# Mutating a minibinder against pyrimidine dimer DNA glycosylase

Target, pyrimidine dimer DNA glycosylase: MTRINVIPVESLCDQHLLAEYKELAPVVLNVVNGKRRNLKGAPKQYKLNEGHVLFFRDKLIYLIERYDQLVAELISRGYVVNYPSLRNQVTSDNRQELAIYLNDYQPTQAAVEENAERIVERLNGMGKITYNRTPVDSSYMVNVMKQTFQF

Starting minibinder: MIEEAKRLISKLQNGPPDREVFKQAIELYKRALKAAKSEKLKKLYKITIERLEKFVEKEPTQMLKYSVIFYLFMLLYKLQ

Predicted structure:
């Protein structure tokens, strides 16, 4: 299941950071290649589950910037990244046809809280996790997340 | 160092993004780095300091505030 986060990339455990890196790119690529351009029924606010990907489908500026942040954080944690940028997906040749999708997004407080709560739910179901490629207890990350985002 | 971490967290949670508090978080991490007993902790603290120094150069935003608070809680739990 695809999840695009709106909390800081450095707050993600390695597993969630890697997962978002892998899952975000197809959302951008499918708009660029024309496979997923329908915006009917797009949610007006960030949401999880049904409509989550659709909410982001016209926010390509946000997604491309988010991807840069994911790549930078992965590199700082010592990972090798084979696909370091999505910026080459928007060219002078396709900018006009992509215009309605090329929007930024500013996460609201509610979106940040909803995202952080779901990340904690995922952490509670995980056995083995790492941060900076070092084993950590999931309870440690749960506590840090709850305290950071105040829930 | 525990009490200082708690003080900085409280300032950020009860106030706006504050570049001076971000600078104080850096200094606290530098003190933790000097006191670190393992190479794993030293490496983690060095990477964190580098990240925080970049944050101080940026316009303080609510999202950067979350990042700094996250790092302060990371430190707090390592010191306990």
């Amino acid at each position: 299941m695809t999840r695009i986060n709106v909390i800081p990339v450095e707050s993600l455990c390695d597993q969630h950071l890697l997962a978002e890196y892998k899952e975000l790119a197809p959302v951008v690529l499918n708009v660029v290649n024309g496979k997923r351009r329908n915006l009917k029924g797009a949610p007006k606010q960030y949401k999880l589950n049904e409509g989550h990907v659709l909410f982001f489908r016209d926010k390509l500026i946000y997604l491309i910037e988010r991807y840069d942040q994911l790549v930078a954080e992965l590199i700082s944690r010592g990972y090798v990244v084979n696909y370091p940028s999505l910026r080459n997906q928007v060219t002078s040749d396709n900018r006009q046809e992509l215009a309605i999708y090329l929007n930024d997004y500013q996460p609201t407080q509610a979106a940040v809280e909803e995202n952080a709560e779901r990340i904690v739910e995922r952490l509670n179901g995980m056995g083995k996790i790492t941060y900076n490629r070092t084993p950590v207890d999931s309870s440690y990350m749960v506590n840090v997340m709850k305290q950071t985002f105040q829930f | 160092m525990i009490e200082e971490a708690k003080r900085l967290i409280s300032k950020l949670q009860n106030g706006p993004p504050d570049r001076e508090v971000f600078k104080q978080a850096i200094e606290l991490y530098k003190r933790a780095l000097k006191a670190a007993k393992s190479e794993k902790l030293k490496k983690l603290y060095k990477i964190t300091i580098e990240r925080l120094e970049k944050f101080v150069e940026k316009e303080p935003t609510q999202m950067l505030k979350y990042s700094v608070i996250f790092y302060l809680f990371m430190l707090l739990y390592k010191l306990q």

All structures and binding changes described here were predicted by computation, not observed in experiments.

## Trial 1: S67A

Binder S67, on helix 4, lay against target E10 and hydrogen-bonded to it. Mutation to alanine was predicted to improve binding and was carried forward. A67 rested on target P8, suggesting that a small nonpolar group suited this spot better than a hydroxyl.

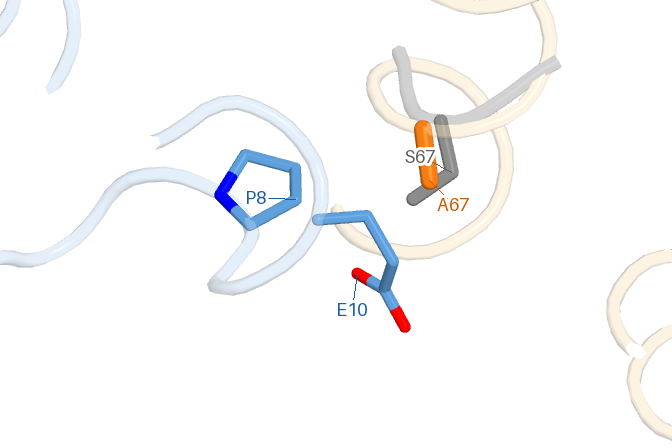
S67A beside target P8 and E10, with the old side chain in gray, the new one in orange and target residues in blue. Throughout, dashed lines are the polar contacts of just the one model drawn; the description keeps to bonds found in a majority of the models.

## Trial 2: L44M/A67M

Binder L44, on helix 3, touched target Y131, while A67 touched target P8. Methionine at both positions was predicted to impair binding, and the pair was dropped. M44 only grazed target N132, and M67 met target E10 instead of P8. Binder Y66 also lost target P8, so bulk at 67 may have disturbed its neighbors.

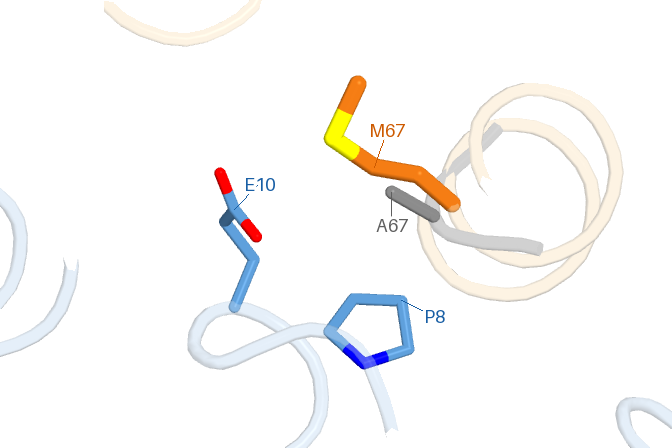
A67M with target P8 and E10.

## Trial 3: Y66R/F70D

On helix 4, binder Y66 contacted target P8, V112 and F149 and hydrogen-bonded to Q109. Binder F70 lay among target E10, S11, Y131, M141, V144 and M145. Predicted affinity decreased sharply, and the mutations were discarded. The variant could not be placed reliably on the target. Putting charges into largely nonpolar surroundings was a plausible cause, though neither mutation was tested alone.

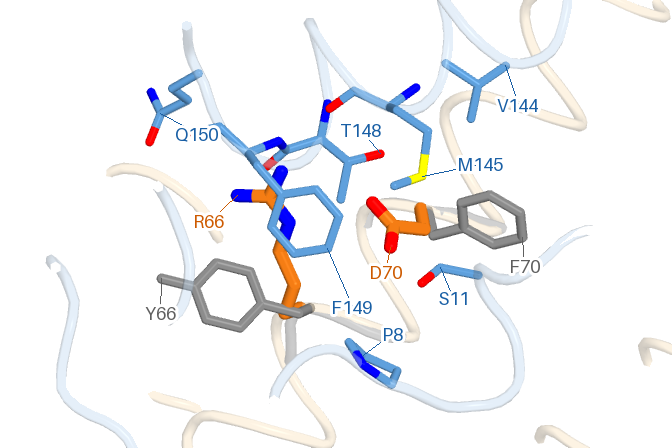
Y66R/F70D laid onto the earlier design's pose, near target P8, S11, V144, M145 and F149.

## Trial 4: K40N/L44S

On helix 3, binder K40 scarcely reached target T134, and L44 leaned on target Y131. The pair was predicted to be advantageous and gave the best design so far. N40 settled against target T134, and S44 hydrogen-bonded to target N132. Short polar side chains seemed to match this polar loop, but either mutation could have supplied the gain.

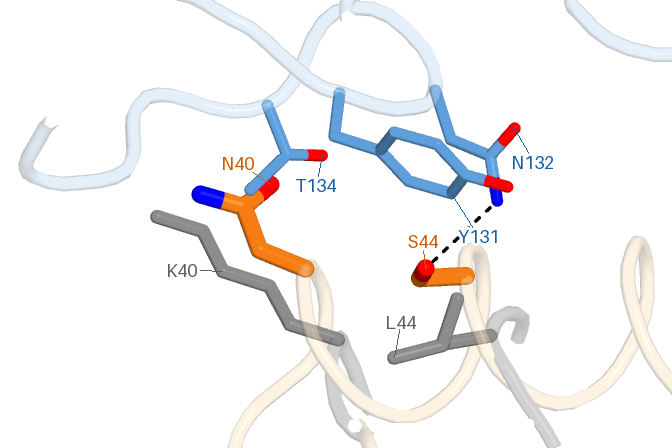
K40N/L44S with target Y131, N132 and T134.

## Trial 5: Q13N/Y66L/F73N

Binder Q13, on helix 1, skimmed target Q147, T148 and Q150. Binder Y66 met target P8, Q109, V112 and F149, and binder F73 covered target V144, Q147 and T148. The mutations were predicted to be tolerated but were not adopted. L66 retained target P8 and F149, N13 remained peripheral, and N73 hydrogen-bonded to target T148. Binder S44 lost its hydrogen bond, so gains and losses may have cancelled.

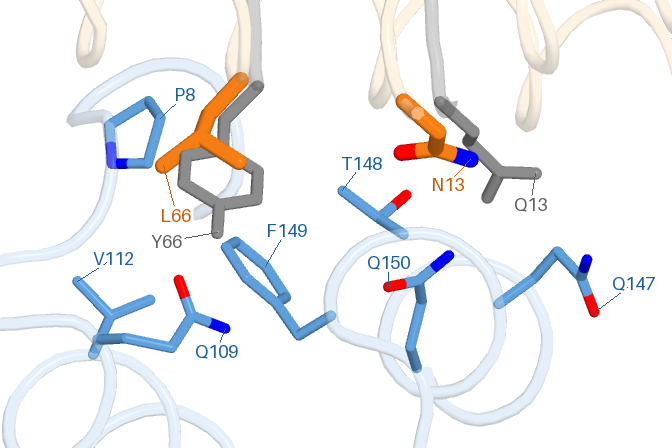
Q13N and Y66L with target P8, Q109, V112 and Q147 through Q150.

## Trial 6: F73G

Binder F73, on helix 4, lay across target V144, Q147 and T148. Glycine was expected to reduce affinity and was rejected. G73 made only faint contact with target V144 and Q147. Removing the side chain probably left this surface poorly covered, and glycine also tends to destabilize helices.

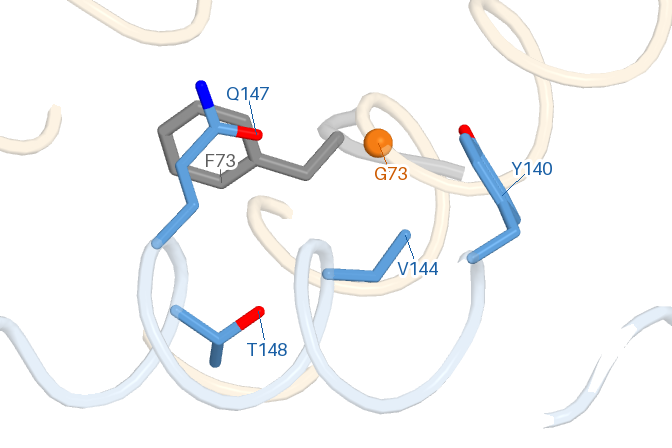
F73G with target Y140, V144, Q147 and T148.

## Trial 7: R51K/Y66L/F73N

Binder R51, on helix 3, formed salt bridges with target E10 and E73 and touched S76. Binder Y66 still met target P8, Q109, V112 and F149, and binder F73 met target V144, Q147 and T148. This combination was superior by the score and became the best design so far.

K51 preserved the salt bridges and also nestled against target E10. L66 held target P8 and F149, while N73 touched target V144 and Q147 and hydrogen-bonded to T148. Binder Q13 gained a hydrogen bond to the target T148 backbone and contact with Q150. Since trial 5 shared Y66L/F73N, the difference pointed to introducing K51 or retaining Q13.

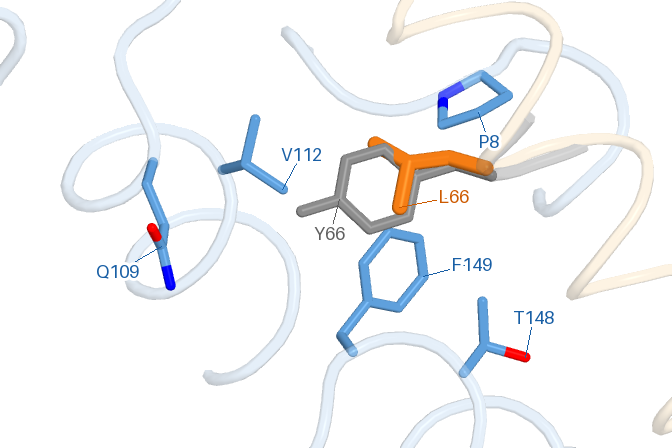
Y66L with target P8, Q109, V112, T148 and F149.

## Trial 8: N73Y/Y77R

Binder N73 hydrogen-bonded to target T148, and binder Y77, a helical turn away, spanned target Y140, N143, V144 and Q147. The pair was predicted to be severely damaging and was dropped. Y73 lacked the hydrogen bond, and the new arginine touched only target Y140. Binder Q13 and S44 lost hydrogen bonds too, and binder K51 came near the target's own positively charged R77. The mutations may together have shifted the wider interface.

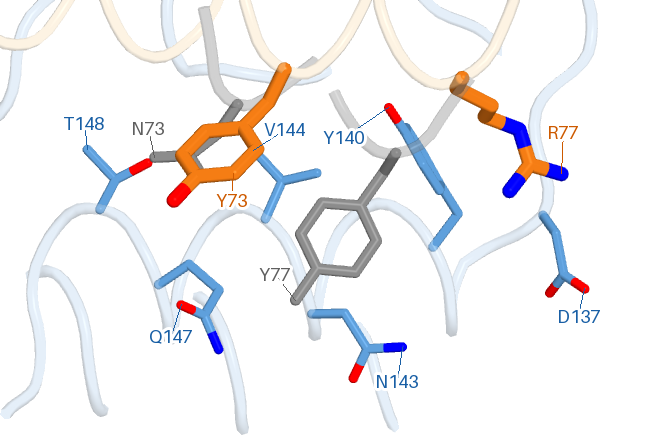
N73Y/Y77R with target Y140, N143, V144, Q147 and T148.

## Trial 9: K51D/A67R/F70Y

Binder K51 paired with target E10 and E73, binder A67 touched target P8 and E10, and binder F70 occupied the patch around target M141, V144 and M145. Predicted affinity decreased steeply, so none of the mutations was kept. D51 brought negative charge near both glutamates, and Y70 lost the methionine contacts. Repulsion and poorer packing probably outweighed a new salt bridge from R67 to target E10, although the individual costs could not be separated.

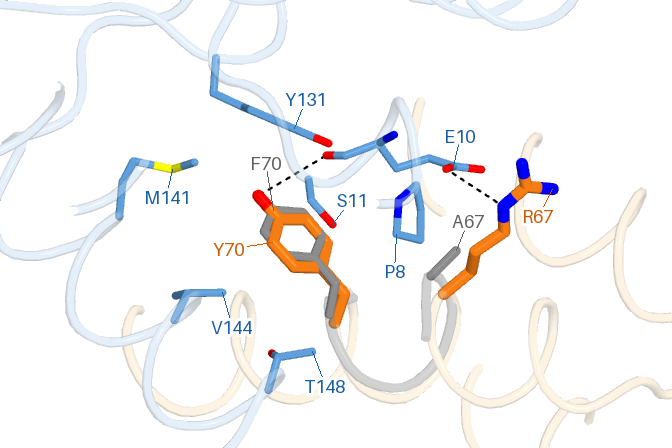
A67R and F70Y with target P8, E10, S11, Y131, M141, V144 and T148.

## Trial 10: I47A

Binder I47, on helix 3, rested against target N132. Alanine left predicted affinity about the same, and isoleucine stayed. A47 hardly reached that residue, and binder N40 and S44 lost their contacts with the target loop. The contacts did not explain why these losses cost so little.

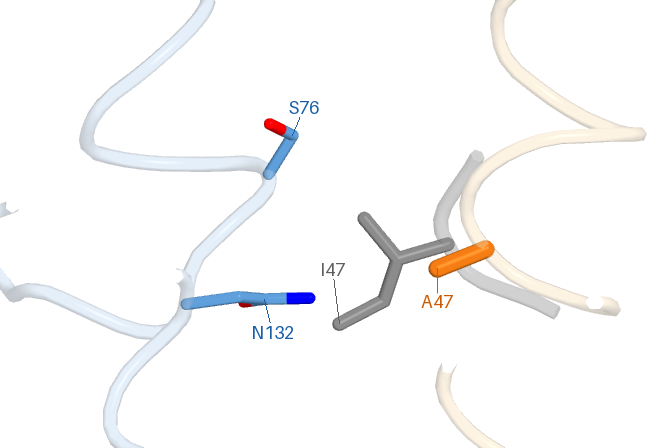
I47A with target S76 and N132.

## Trial 11: A67L

Binder A67 sat against target P8 and E10. Leucine was inferior by the score and was rejected. L67 touched the same residues, but binder N40, S44 and I47 lost contacts with target T134 and N132. The larger side chain may have acted as a wedge, consistent with the combinations that placed methionine or arginine here.

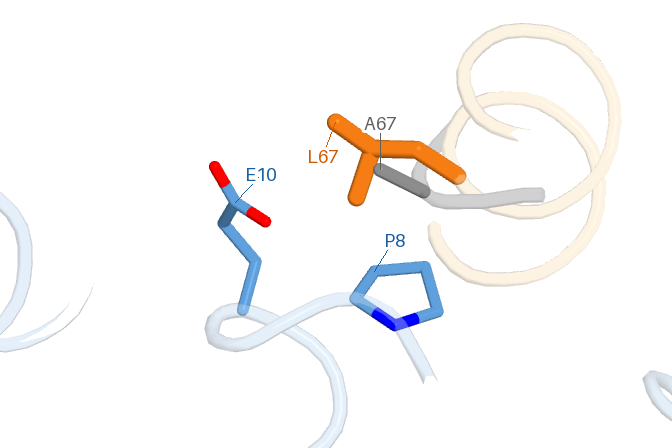
A67L with target P8 and E10.

## Trial 12: N40I/F70V

Binder N40 touched target T134, while F70 contacted target E10, S11, Y131, M141, V144 and M145. The pair was predicted to be tolerated, leaving the best design so far unchanged. I40 still met target T134, but V70 reached only target S11 and T148. The reduced contact did not account for the outcome. Given the earlier aspartate and tyrosine variants, nonpolar character may have mattered more than size at 70.

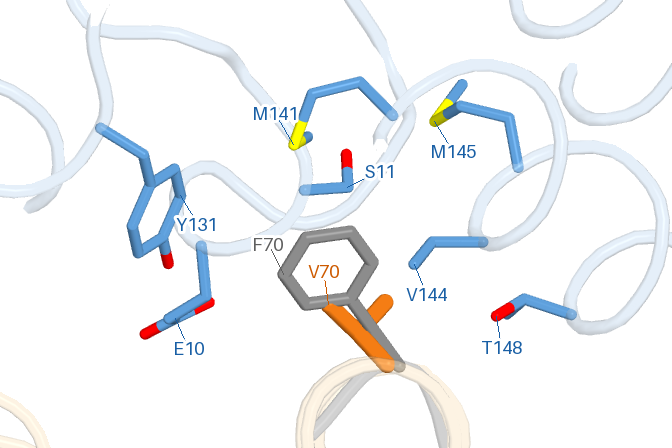
F70V with target E10, S11, Y131, M141, V144, M145 and T148.

## Trial 13: N73L/Y77N

Binder N73 touched target V144 and Q147 and hydrogen-bonded to T148, while binder Y77 covered target Y140, N143, V144 and Q147. The pair was expected to leave affinity much as it was and was not adopted. L73 lay against target Q147 and T148. N77 touched target Y140 and V144 and hydrogen-bonded to Q147. The positions appeared to trade roles, preserving a mix of packing and hydrogen bonding.

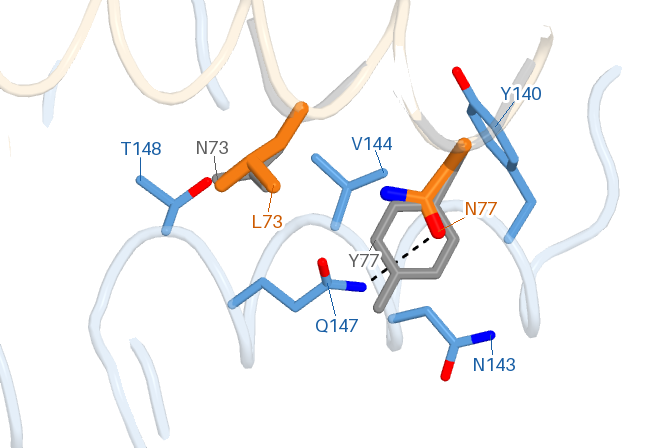
N73L/Y77N with target Y140, N143, V144, Q147 and T148.

## Trial 14: Q13N

Binder Q13 hydrogen-bonded to the backbone of target Q147 and T148 and touched Q150. Asparagine was predicted to be tolerated, though glutamine stayed. The shorter N13 only brushed target Q150, suggesting that those hydrogen bonds added little. This variant differed from that of trial 5 only in having lysine rather than arginine at 51, which pointed to R51K as the source of the gain in trial 7.

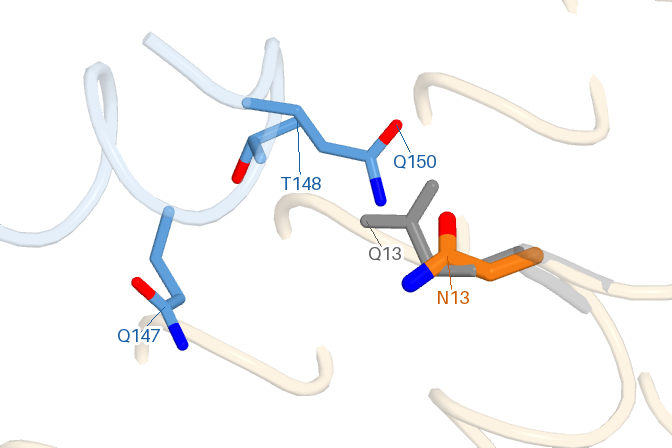
Q13N with target Q147, T148 and Q150.

## Trial 15: K51L/F55L

On helix 3, binder K51 formed salt bridges with target E10 and E73, and binder F55 bordered target E10. The double mutation was predicted to impair binding and was discarded. L51 only grazed target S76, and L55 had little contact with target E10. Losing charge pairing was a likely cause, although removing the ring at 55 may have contributed.

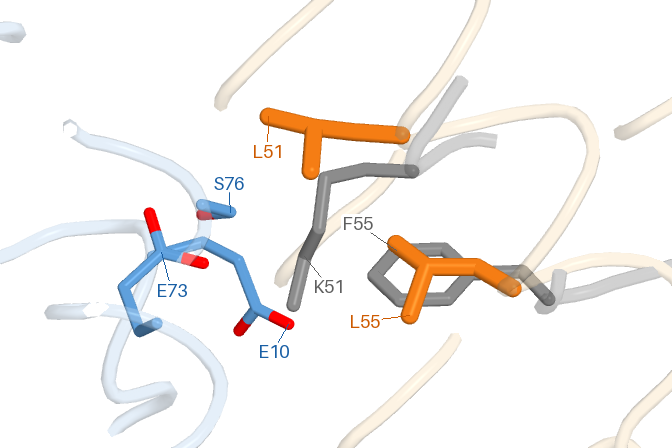
K51L/F55L with target E10, E73 and S76.

## Trial 16: M63R

Binder M63, on helix 4, lay over target I7 and P8. Arginine was about equal by the score, so methionine remained. R63 instead formed a salt bridge with target E10 and touched target Q69, while binder A67 lost target P8. The added charge pair may simply have offset the lost nonpolar contact.

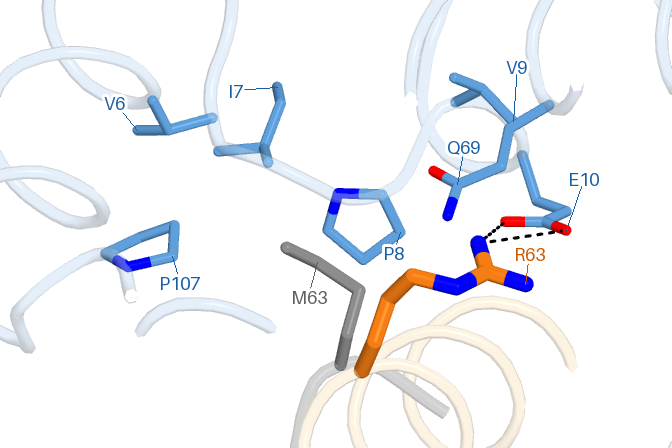
M63R with target I7, P8, E10 and Q69.

## The final design

The overall best design came from trial 7 and carried K40N/L44S/R51K/Y66L/S67A/F73N. It was predicted to bind far better than the starting minibinder, and its interface was modelled with confidence.

Final sequence: MIEEAKRLISKLQNGPPDREVFKQAIELYKRALKAAKSENLKKSYKITIEKLEKFVEKEPTQMLKLAVIFYLNMLLYKLQ

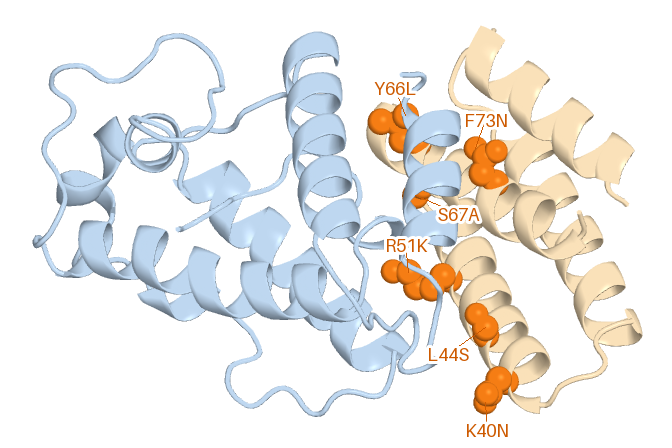
The final complex, with the target in pale blue, the binder in pale orange and side chains that differ from the start as orange spheres.

## What the predictions favored

Binder helix 4 carried most of the modelled interface. Against target P8 and E10, the predictions favored a small nonpolar residue at 67: alanine surpassed both serine and leucine. At 66 and 70, facing target F149 and the patch around V144 respectively, they favored hydrophobic side chains: tyrosine or leucine at 66, and phenylalanine or valine at 70. Binder positions 73 and 77 accepted one asparagine paired with a larger, more hydrophobic residue along the target helix from Y140 to T148. Binder I69, Y71, M74 and K78 also made contact but were never varied.

On helix 3, the predictions favored positive charge at 51, preferably lysine, beside target E10 and E73. The short polar pair N40/S44 suited the target loop at N132 and T134, although isoleucine was also tolerated at 40. Binder positions 13, 47 and 63 each accepted the substitution tried.

The clearest things to avoid were bulk at 67 and glycine at 73. With the caveat that these came only in combinations, the predictions also disfavored losing or reversing the charge at 51, placing charges at 66 and 70, and pairing tyrosine at 73 with arginine at 77.